Biochemist: How can an antibody cover exposed leucines while also satisfying the charged side chains around them? That is the problem at this site on the Toprim domain of recombination protein RecR from Acidothermus cellulolyticus.

The target: TVLCVVEEPKDVVAIEKTREFHGRYHVLGGAISPIDGIGPDDLRIRELLQRLADGTVKELILATDPNLEGEATATYLARLVKPLGVRVTRLASGLP

The starting Fv: VH: QVQLVQSGAEVKKPGASVKVSCKAFGYTFTDYFMHWVRQAPGQGLEWVGWIDPEDGETNYAQKFQGRVTMTRDTSISTAYMELSRLRSDDTAVYYCARIPLGSPRLDIWGQGTMVTVSS VL: DIQMTQSPSSVSASVGDRVTIACRASESVLALLNWYQQRPGKAPQLLIYADTRRASGVPSRFSGSGSGTDFTLTINSLQPEDFATYYCQQLLRPPFTFGGGTKLEIK

The predicted pose of the binder on its target:
Amino acid sequence: TVLCVVEEPKDVVAIEKTREFHGRYHVLGGAISPIDGIGPDDLRIRELLQRLADGTVKELILATDPNLEGEATATYLARLVKPLGVRVTRLASGLP
Amino acid sequence: QVQLVQSGAEVKKPGASVKVSCKAFGYTFTDYFMHWVRQAPGQGLEWVGWIDPEDGETNYAQKFQGRVTMTRDTSISTAYMELSRLRSDDTAVYYCARIPLGSPRLDIWGQGTMVTVSS
Amino acid sequence: DIQMTQSPSSVSASVGDRVTIACRASESVLALLNWYQQRPGKAPQLLIYADTRRASGVPSRFSGSGSGTDFTLTINSLQPEDFATYYCQQLLRPPFTFGGGTKLEIK
């Protein structure tokens, strides 16, 4: 199955409006921001890993915002889960 | 039954190379990353690197970068680790171990391959 | 590199005892902490993954706890087969480092 990772609940609505994805979502509750002191422990990344641990997710779509913090978060997550055999796709920035 | 079977023990001189094989049975070889971990006699475990058997992508611990090469042959479900310019402190048991899809665990290990490096 | 520190390096205990083994990471490893058991002359075997999940076939007397940087493996009611060396491992980022090990010996 496919899991789409977003920063905030409102992002689910935005992606649903594209009619391009109808799977499940994981909401992180923010993005990594060194300036704001927000690290991986401040986000729902632990919960994401627990969702992956049963092996039912084959693909993770990273749909964090197309800005510095969102790209940093996507890069962090990709490096984290790719060695675990989960296929990782970054949602292209600029989608309507 | 799922298992990993490794090649036999090797004795090498300093400066030589060794290539250890790890053959997978009972599962789809390309669906699981393969990790390599070594253990010097009487010592703890040390991670060497991983290979994605589907496309051959690798990642090595920095201390082995430039000396280790991990490869695979998908037609025979076999992973390989080659370590070059061997030193006496490379003497260790080398293990292969797989990771299930999406789960951060090394759930199936090979029996280990002893590599002895002595002058 | 993420340093993994295990304590104690060895512990002596009797059958029936409760034993705890500590593992500390030099930075948060989230939910990516594993525990392994290694009996002499054998490959390691997975006990606990994702901090607290028991691997298939692992008796309930083994439990993992902790989060972030501080983790504990607990063995309740020690059995003769539990005398082995135990290792933690972080899988947050390469190199995927192990703790130095804790040898559990019969008293």
């Amino acid at each position: 199955t496919v899991l789409c990772v977003v920063e905030e609940p409102k992002d689910v609505v935005a992606i649903e409006k594209t009619r391009e994805f109808h799977g499940r979502y994981h909401v992180l509750g923010g993005a990594i921001s060194p300036i704001d002191g927000i690290g991986p422990d401040d986000l729902r990344i632990r919960e994401l890993l627990q969702r992956l641990a049963d092996g039912t997710v084959k693909e993770l779509i990273l749909a964090t915002d197309p800005n510095l913090e969102g790209e940093a978060t996507a890069t962090y997550l990709a490096r984290l889960v790719k060695p675990l055999g989960v296929r990782v796709t970054r949602l292209a920035s600029g989608l309507p | 039954q799922v298992q990993l079977v490794q090649s036999g023990a090797e004795v090498k001189k300093p400066g030589a190379s060794v290539k250890v094989s790890c053959k997978a049975f009972g599962y789809t070889f390309t669906d699981y990353f393969m990790h390599w971990v070594r253990q010097a006699p009487g010592q703890g475990l040390e991670w060497v690197g991983w290979i994605d058997p589907e496309d051959g992508e690798t990642n090595y611990a920095q201390k082995f970068q430039g000396r280790v090469t991990m490869t695979r042959d998908t037609s025979i479900s076999t992973a390989y680790m080659e370590l070059s310019r061997l030193r006496s402190d490379d003497t260790a048991v080398y293990y292969c171990a797989r990771i299930p899809l999406g789960s951060p665990r090394l759930d199936i290990w090979g029996q280990g391959t002893m590599v002895t490096v002595s002058s | 590199d993420i340093q993994m520190t295990q304590s104690p390096s060895s512990v002596s205990a009797s059958v029936g005892d409760r034993v705890t083994i500590a593992c500390r990471a030099s930075e948060s490893v989230l939910a990516l902490l594993n525990w392994y058991q290694q009996r002499p002359g054998k490959a390691p075997q997975l006990l606990i993954y994702a901090d607290t999940r028991r691997a298939s076939g692992v008796p309930s007397r083994f439990s993992g706890s902790g989060s972030g940087t501080d983790f504990t493996l607990t063995i309740n009611s020690l059995q003769p087969e539990d005398f082995a060396t135990y290792y933690c491992q972080q899988l947050l980022r390469p190199p995927f480092t192990f703790g130095g090990g804790t040898k559990l010996e019969i008293k």

Structural biologist: None of these binders has been made or assayed; structures and outcomes alike are computed. Numbering runs sequentially along each chain. Binder residues are marked VH or VL, and the rest are the target's. The reference is the best design so far.

Biochemist: True or false: VL L92V strengthens predicted binding.

Structural biologist: True, and it becomes the reference. Valine keeps leucine's contact with Leu80, and VL Leu30 now reaches Leu80 too. The shorter side chain may let its neighbor settle closer.

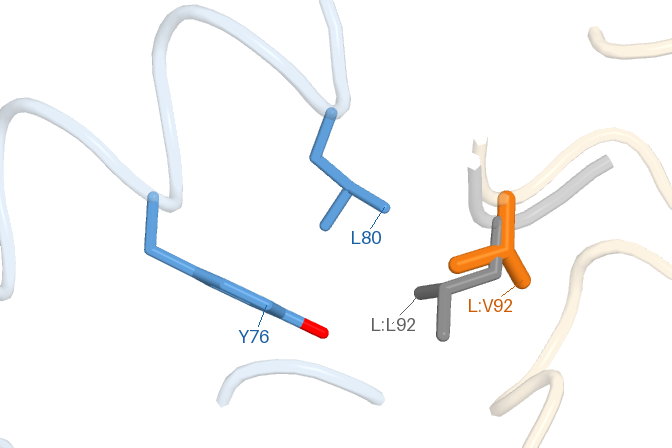
VL L92V near Tyr76 and Leu80, with the old side chain gray, the new orange and target residues blue. These views use one predicted model apiece and draw its polar contacts as dashes; some don't hold up in repeat predictions, and the text doesn't count them.

Biochemist: Is VL A31Q harmful or helpful to the complex?

Structural biologist: Harmful, in the prediction. Alanine nestles against Arg46, Leu49 and Gln50, whereas glutamine only grazes Gln50 and Ala53. The binder shifts and CDR-H3 loses hydrogen bonds, suggesting too little room for a long side chain.

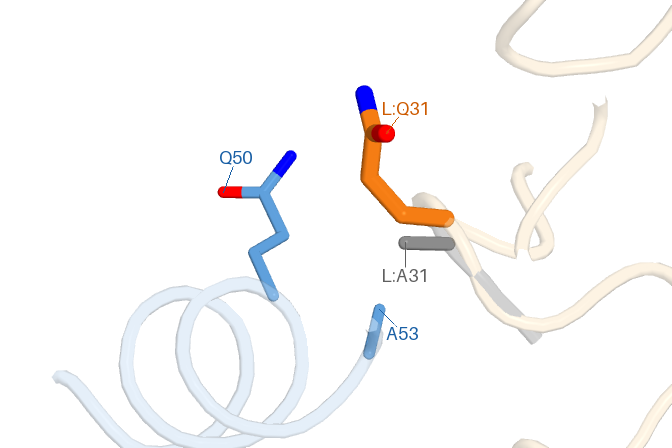
VL A31Q near Gln50 and Ala53, with the old binder overlaid on the new pose.

Biochemist: Should VH I99Y with VH L101Y bind less or more avidly than the reference?

Structural biologist: Far less avidly, as modelled. VH Ile99 normally meets Leu84, and VH Leu101 meets Lys58 and Gly85. With both tyrosines, the binder cannot be placed reliably, perhaps because the rings crowd the interface.

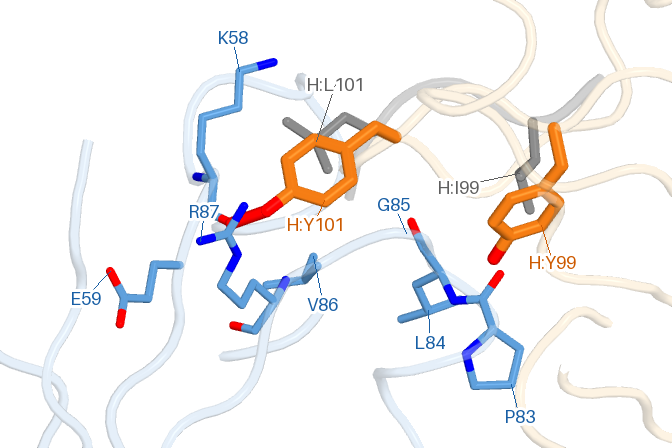
VH I99Y and L101Y near Lys58, Leu84 and Gly85.

Biochemist: Does VH F33V make this a weaker binder?

Structural biologist: No, predicted binding is essentially unchanged, so the reference stays. Phenylalanine covers Lys82, Pro83 and Gly85, and valine only Pro83. A new hydrogen bond from VH His35 to the Pro83 backbone may compensate.

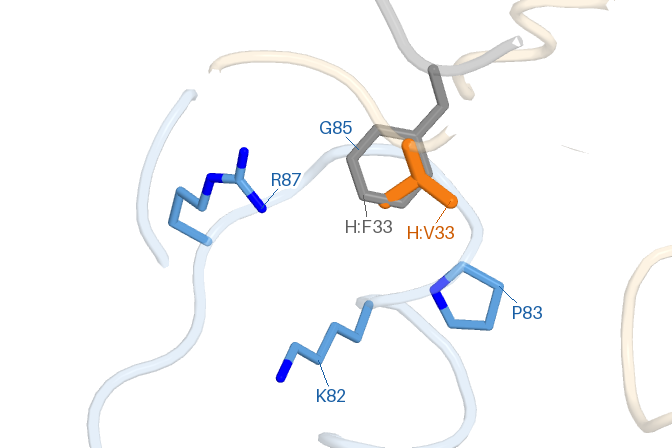
VH F33V near Lys82, Pro83 and Gly85.

Biochemist: True or false: VL L30W with VL D51W strengthens binding.

Structural biologist: False; computed binding gets much weaker. In the reference, VL Leu30 lies against Leu49 and Leu80, and VL Asp51 pairs with Arg46. The tryptophans add bulk and remove that charge, which may explain why no dependable pose emerges.

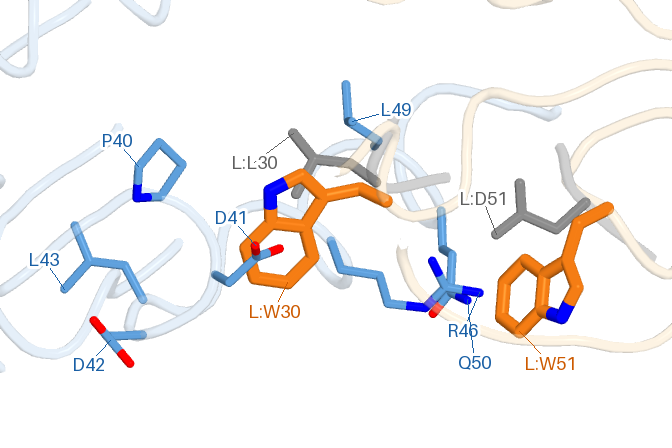
VL L30W and D51W overlaid on the earlier pose, near Asp41, Arg46 and Leu49.

Biochemist: Is VL L30E with VL R53S harmful or helpful?

Structural biologist: Predicted to be harmful. Glutamate abandons Leu49 and Leu80 and just brushes Gln50, while serine loses arginine's hold on Ala53 and the Gln50 backbone. The binder shifts. A charge probably suits the leucine patch poorly, though either mutation could be responsible.

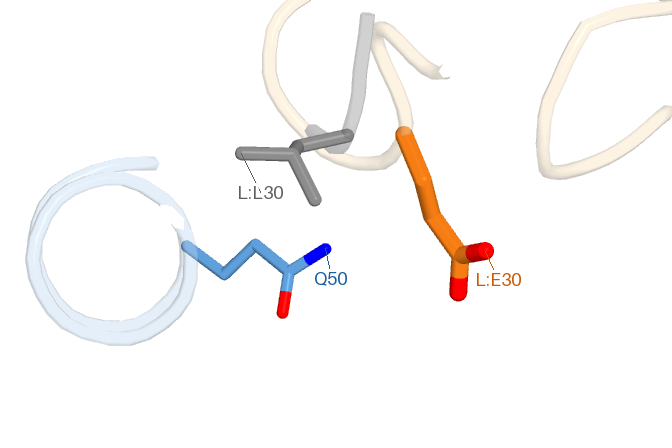
VL L30E near Gln50, with the old binder overlaid on the new pose.

Biochemist: Would VH I99V with VL F96L bind less or more avidly?

Structural biologist: Much less avidly, by prediction. Valine scarcely reaches Leu84, where isoleucine packs, and leucine loses phenylalanine's contact with Pro83. Trimming both probably leaves this nonpolar patch underfilled.

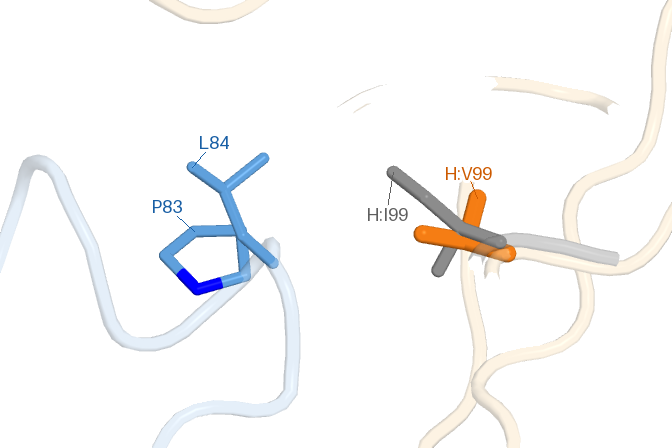
VH I99V near Pro83 and Leu84.

Biochemist: Does VH F33T with VH P104L make a weaker binder?

Structural biologist: No, a stronger one in the model, and both mutations carry forward. Leucine keeps proline's contacts with Ala53 and Leu84 and adds Leu52. Threonine only skims phenylalanine's former partners, while VH His35 bonds to the Pro83 backbone. Extra nonpolar burial may help, but neither mutation is isolated.

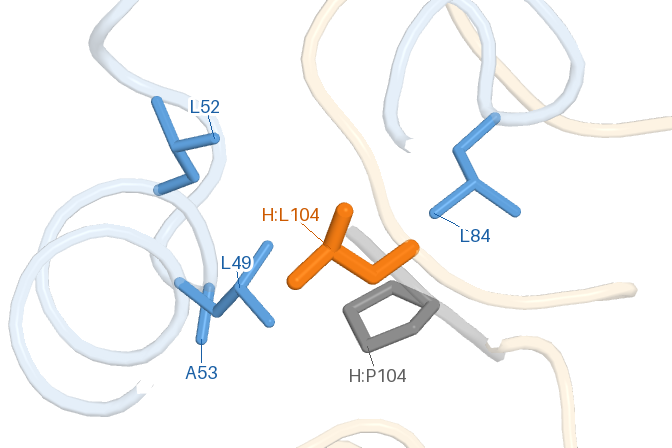
VH P104L near Leu52, Ala53 and Leu84.

Biochemist: True or false: VH E57D with VL A31S strengthens binding.

Structural biologist: False; predicted binding weakens. Aspartate gains a salt bridge to Lys82 that glutamate lacks in this reference, but serine sits more loosely than alanine against Leu49 and Gln50. VH Ile99 also leaves Leu84, so lost packing may outweigh the new charge pair.

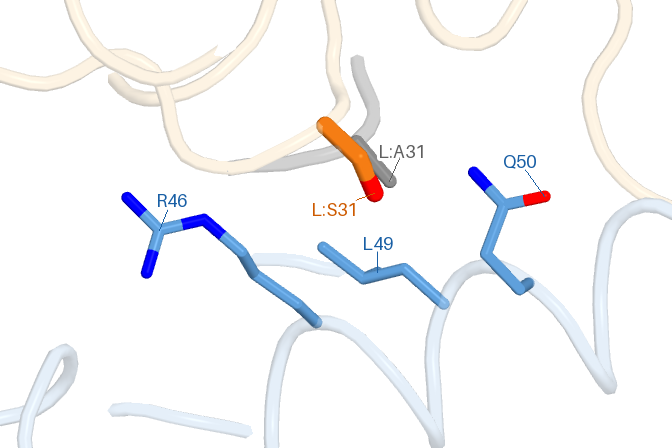
VL A31S near Arg46, Leu49 and Gln50.

Biochemist: Is VH I99L with VH L101F harmful or helpful?

Structural biologist: Very harmful, as computed. Leucine still meets Leu84, but phenylalanine trades packing and a backbone hydrogen bond at Lys58 for contact with Gly85. VH Leu104 also loses Leu52. Shape seems to matter beyond hydrophobicity.

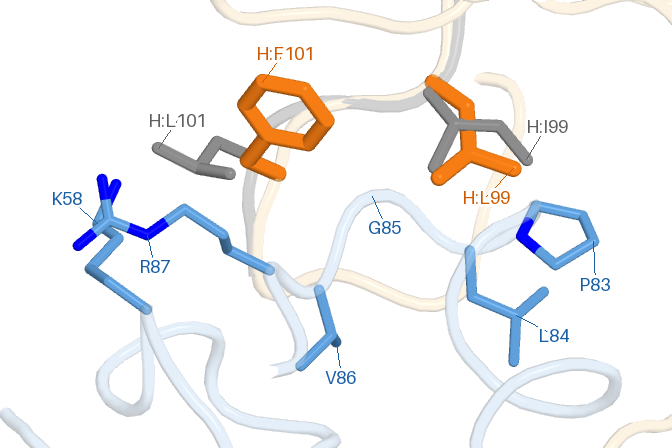
VH I99L and L101F near Lys58, Leu84 and Gly85.

Biochemist: Should VL R53I bind less or more avidly?

Structural biologist: Less avidly, the prediction says. Arginine hydrogen-bonds to the Gln50 backbone and rests on Ala53. Isoleucine's side chain cannot donate that bond and hardly reaches Ala53, a plausible cause of the loss.

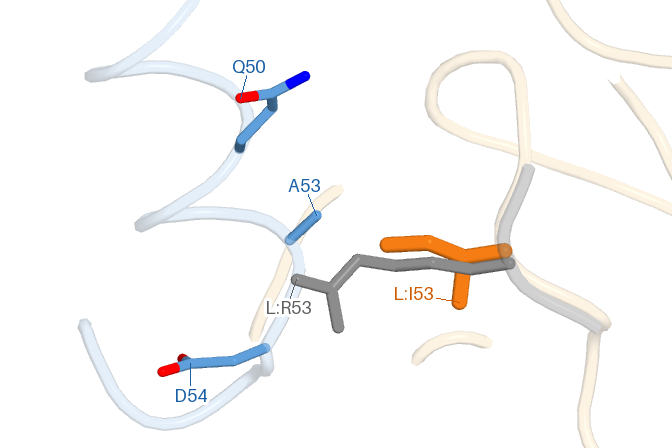
VL R53I near Gln50, Ala53 and Asp54.

Biochemist: Does VH G102Y with VL L32F weaken the binder?

Structural biologist: Yes, predicted binding falls sharply, and no trustworthy pose remains. In the reference, the glycine bonds backbone to backbone with Gly85, and the leucine fits among Leu49, Leu80 and Leu84. Rings may overfill either space.

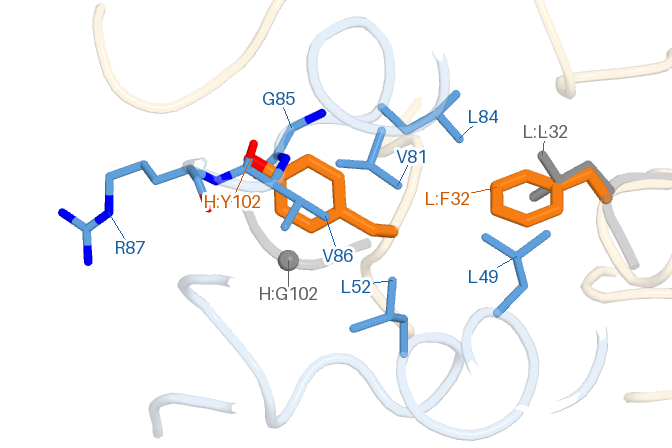
VH G102Y and VL L32F overlaid on the earlier pose, near Leu49, Leu84 and Gly85.

Biochemist: True or false: VH R105L with VL L30F strengthens binding.

Structural biologist: False; modelled binding is far weaker. The arginine only grazes Ala53, while the leucine sits against Leu49 and Leu80. Phenylalanine may fit badly there, but the variant's placement is too uncertain to tell.

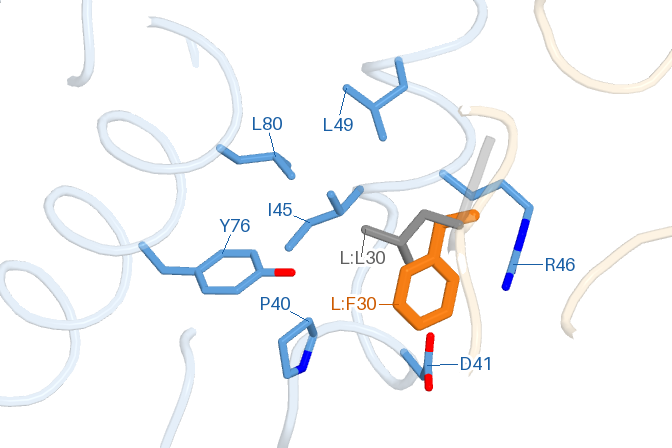
VL L30F overlaid on the earlier pose, near Ile45, Leu49 and Leu80.

Biochemist: Is VH L104V with VL R53F harmful or helpful?

Structural biologist: Harmful, by prediction. Valine gives up leucine's contacts with Leu52, Ala53 and Leu84. Phenylalanine keeps Ala53 but lacks arginine's bond to Gln50. Both losses could contribute.

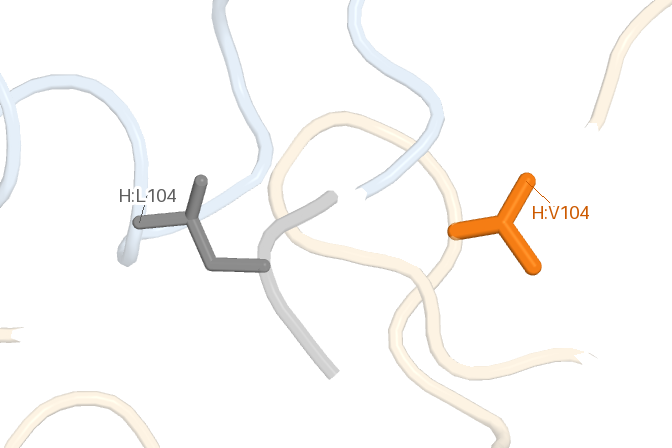
VH L104V, with the old binder overlaid on the new pose and no target residue close enough to draw.

Biochemist: Would VH R105G with VL A31S bind less or more avidly?

Structural biologist: More avidly, as modelled, making this the reference. Glycine sacrifices only a glancing contact with Ala53. Serine exchanges alanine's packing on Leu49 and Gln50 for a hydrogen bond to the Arg46 backbone, and VL Ala50 and VL Arg53 gain bonds to Gln50. The same serine lacks its bond alongside VH E57D, so context appears to matter.

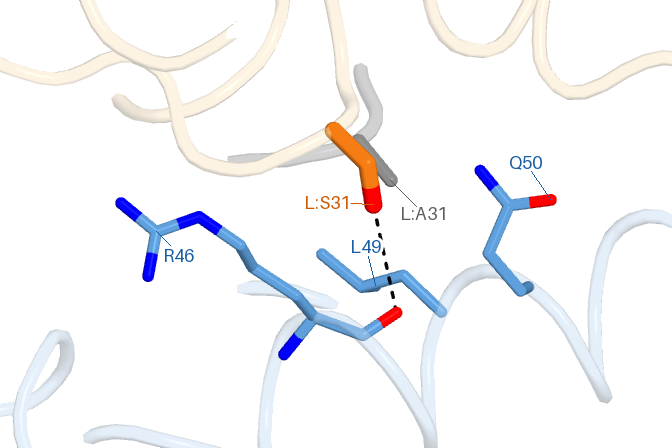
VL A31S near Arg46, Leu49 and Gln50.

Biochemist: Does VH P100Y with VH G102Y make a weaker binder?

Structural biologist: Yes, far weaker in the prediction. VH Tyr100 loses proline's faint contact with Leu84, while VH Tyr102 rests on Gly55, which glycine only brushes. These small changes don't explain so large a drop; the loop may need proline's or glycine's backbone geometry.

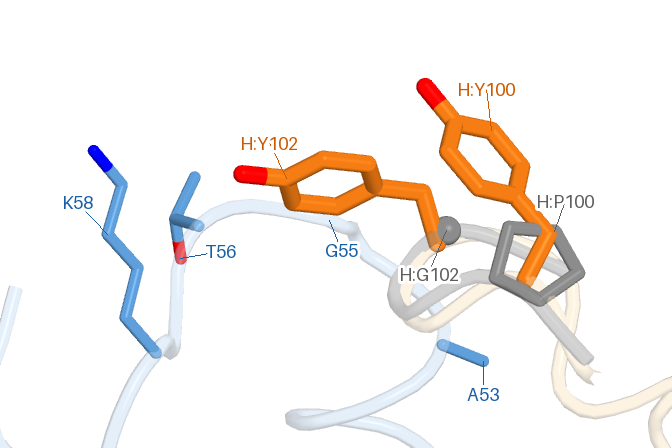
VH P100Y and G102Y near Ala53, Gly55 and Lys58.

Biochemist: Which design is best overall?

Structural biologist: The one combining VH F33T, P104L and R105G with VL A31S and L92V. It is predicted to bind far better than the start, with a confidently modelled interface.

Its sequence: VH: QVQLVQSGAEVKKPGASVKVSCKAFGYTFTDYTMHWVRQAPGQGLEWVGWIDPEDGETNYAQKFQGRVTMTRDTSISTAYMELSRLRSDDTAVYYCARIPLGSLGLDIWGQGTMVTVSS VL: DIQMTQSPSSVSASVGDRVTIACRASESVLSLLNWYQQRPGKAPQLLIYADTRRASGVPSRFSGSGSGTDFTLTINSLQPEDFATYYCQQLVRPPFTFGGGTKLEIK

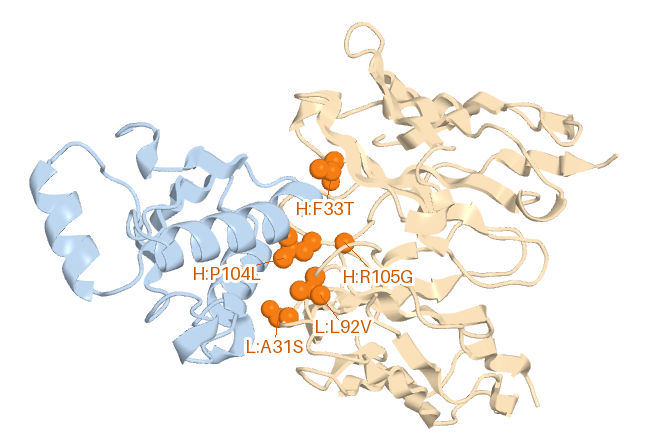
The final complex, with the target pale blue, the binder pale orange and mutated side chains as orange spheres.

Biochemist: What does this target want from a binder?

Structural biologist: The predictions favor a closely fitted, largely aliphatic center. VL Leu30 and VL Leu32 cover Leu49 and Leu80, VH Ile99 and VH Leu104 meet Leu84, and VH Leu101 lies against Lys58 and Val86. Pro83 takes aromatic partners, VH Trp50 and VL Phe96, while its backbone bonds to VH Thr33 and VH His35.

Around that center, they favor polar partners: acidic CDR-H2 residues facing Lys82 and Arg87, and VL Arg53 reaching Gln50 and Asp54. Compact side chains suit VL positions 31 and 92.

They disfavor a long side chain at VL 31 and losing the arginine at VL 53. Designs that add rings at VH 99 to 102 or VL 30 and 32, put a charge at VL 30, or shorten VH 99, VH 104 or VL 96 also fare worse, although that evidence comes entirely from paired mutations.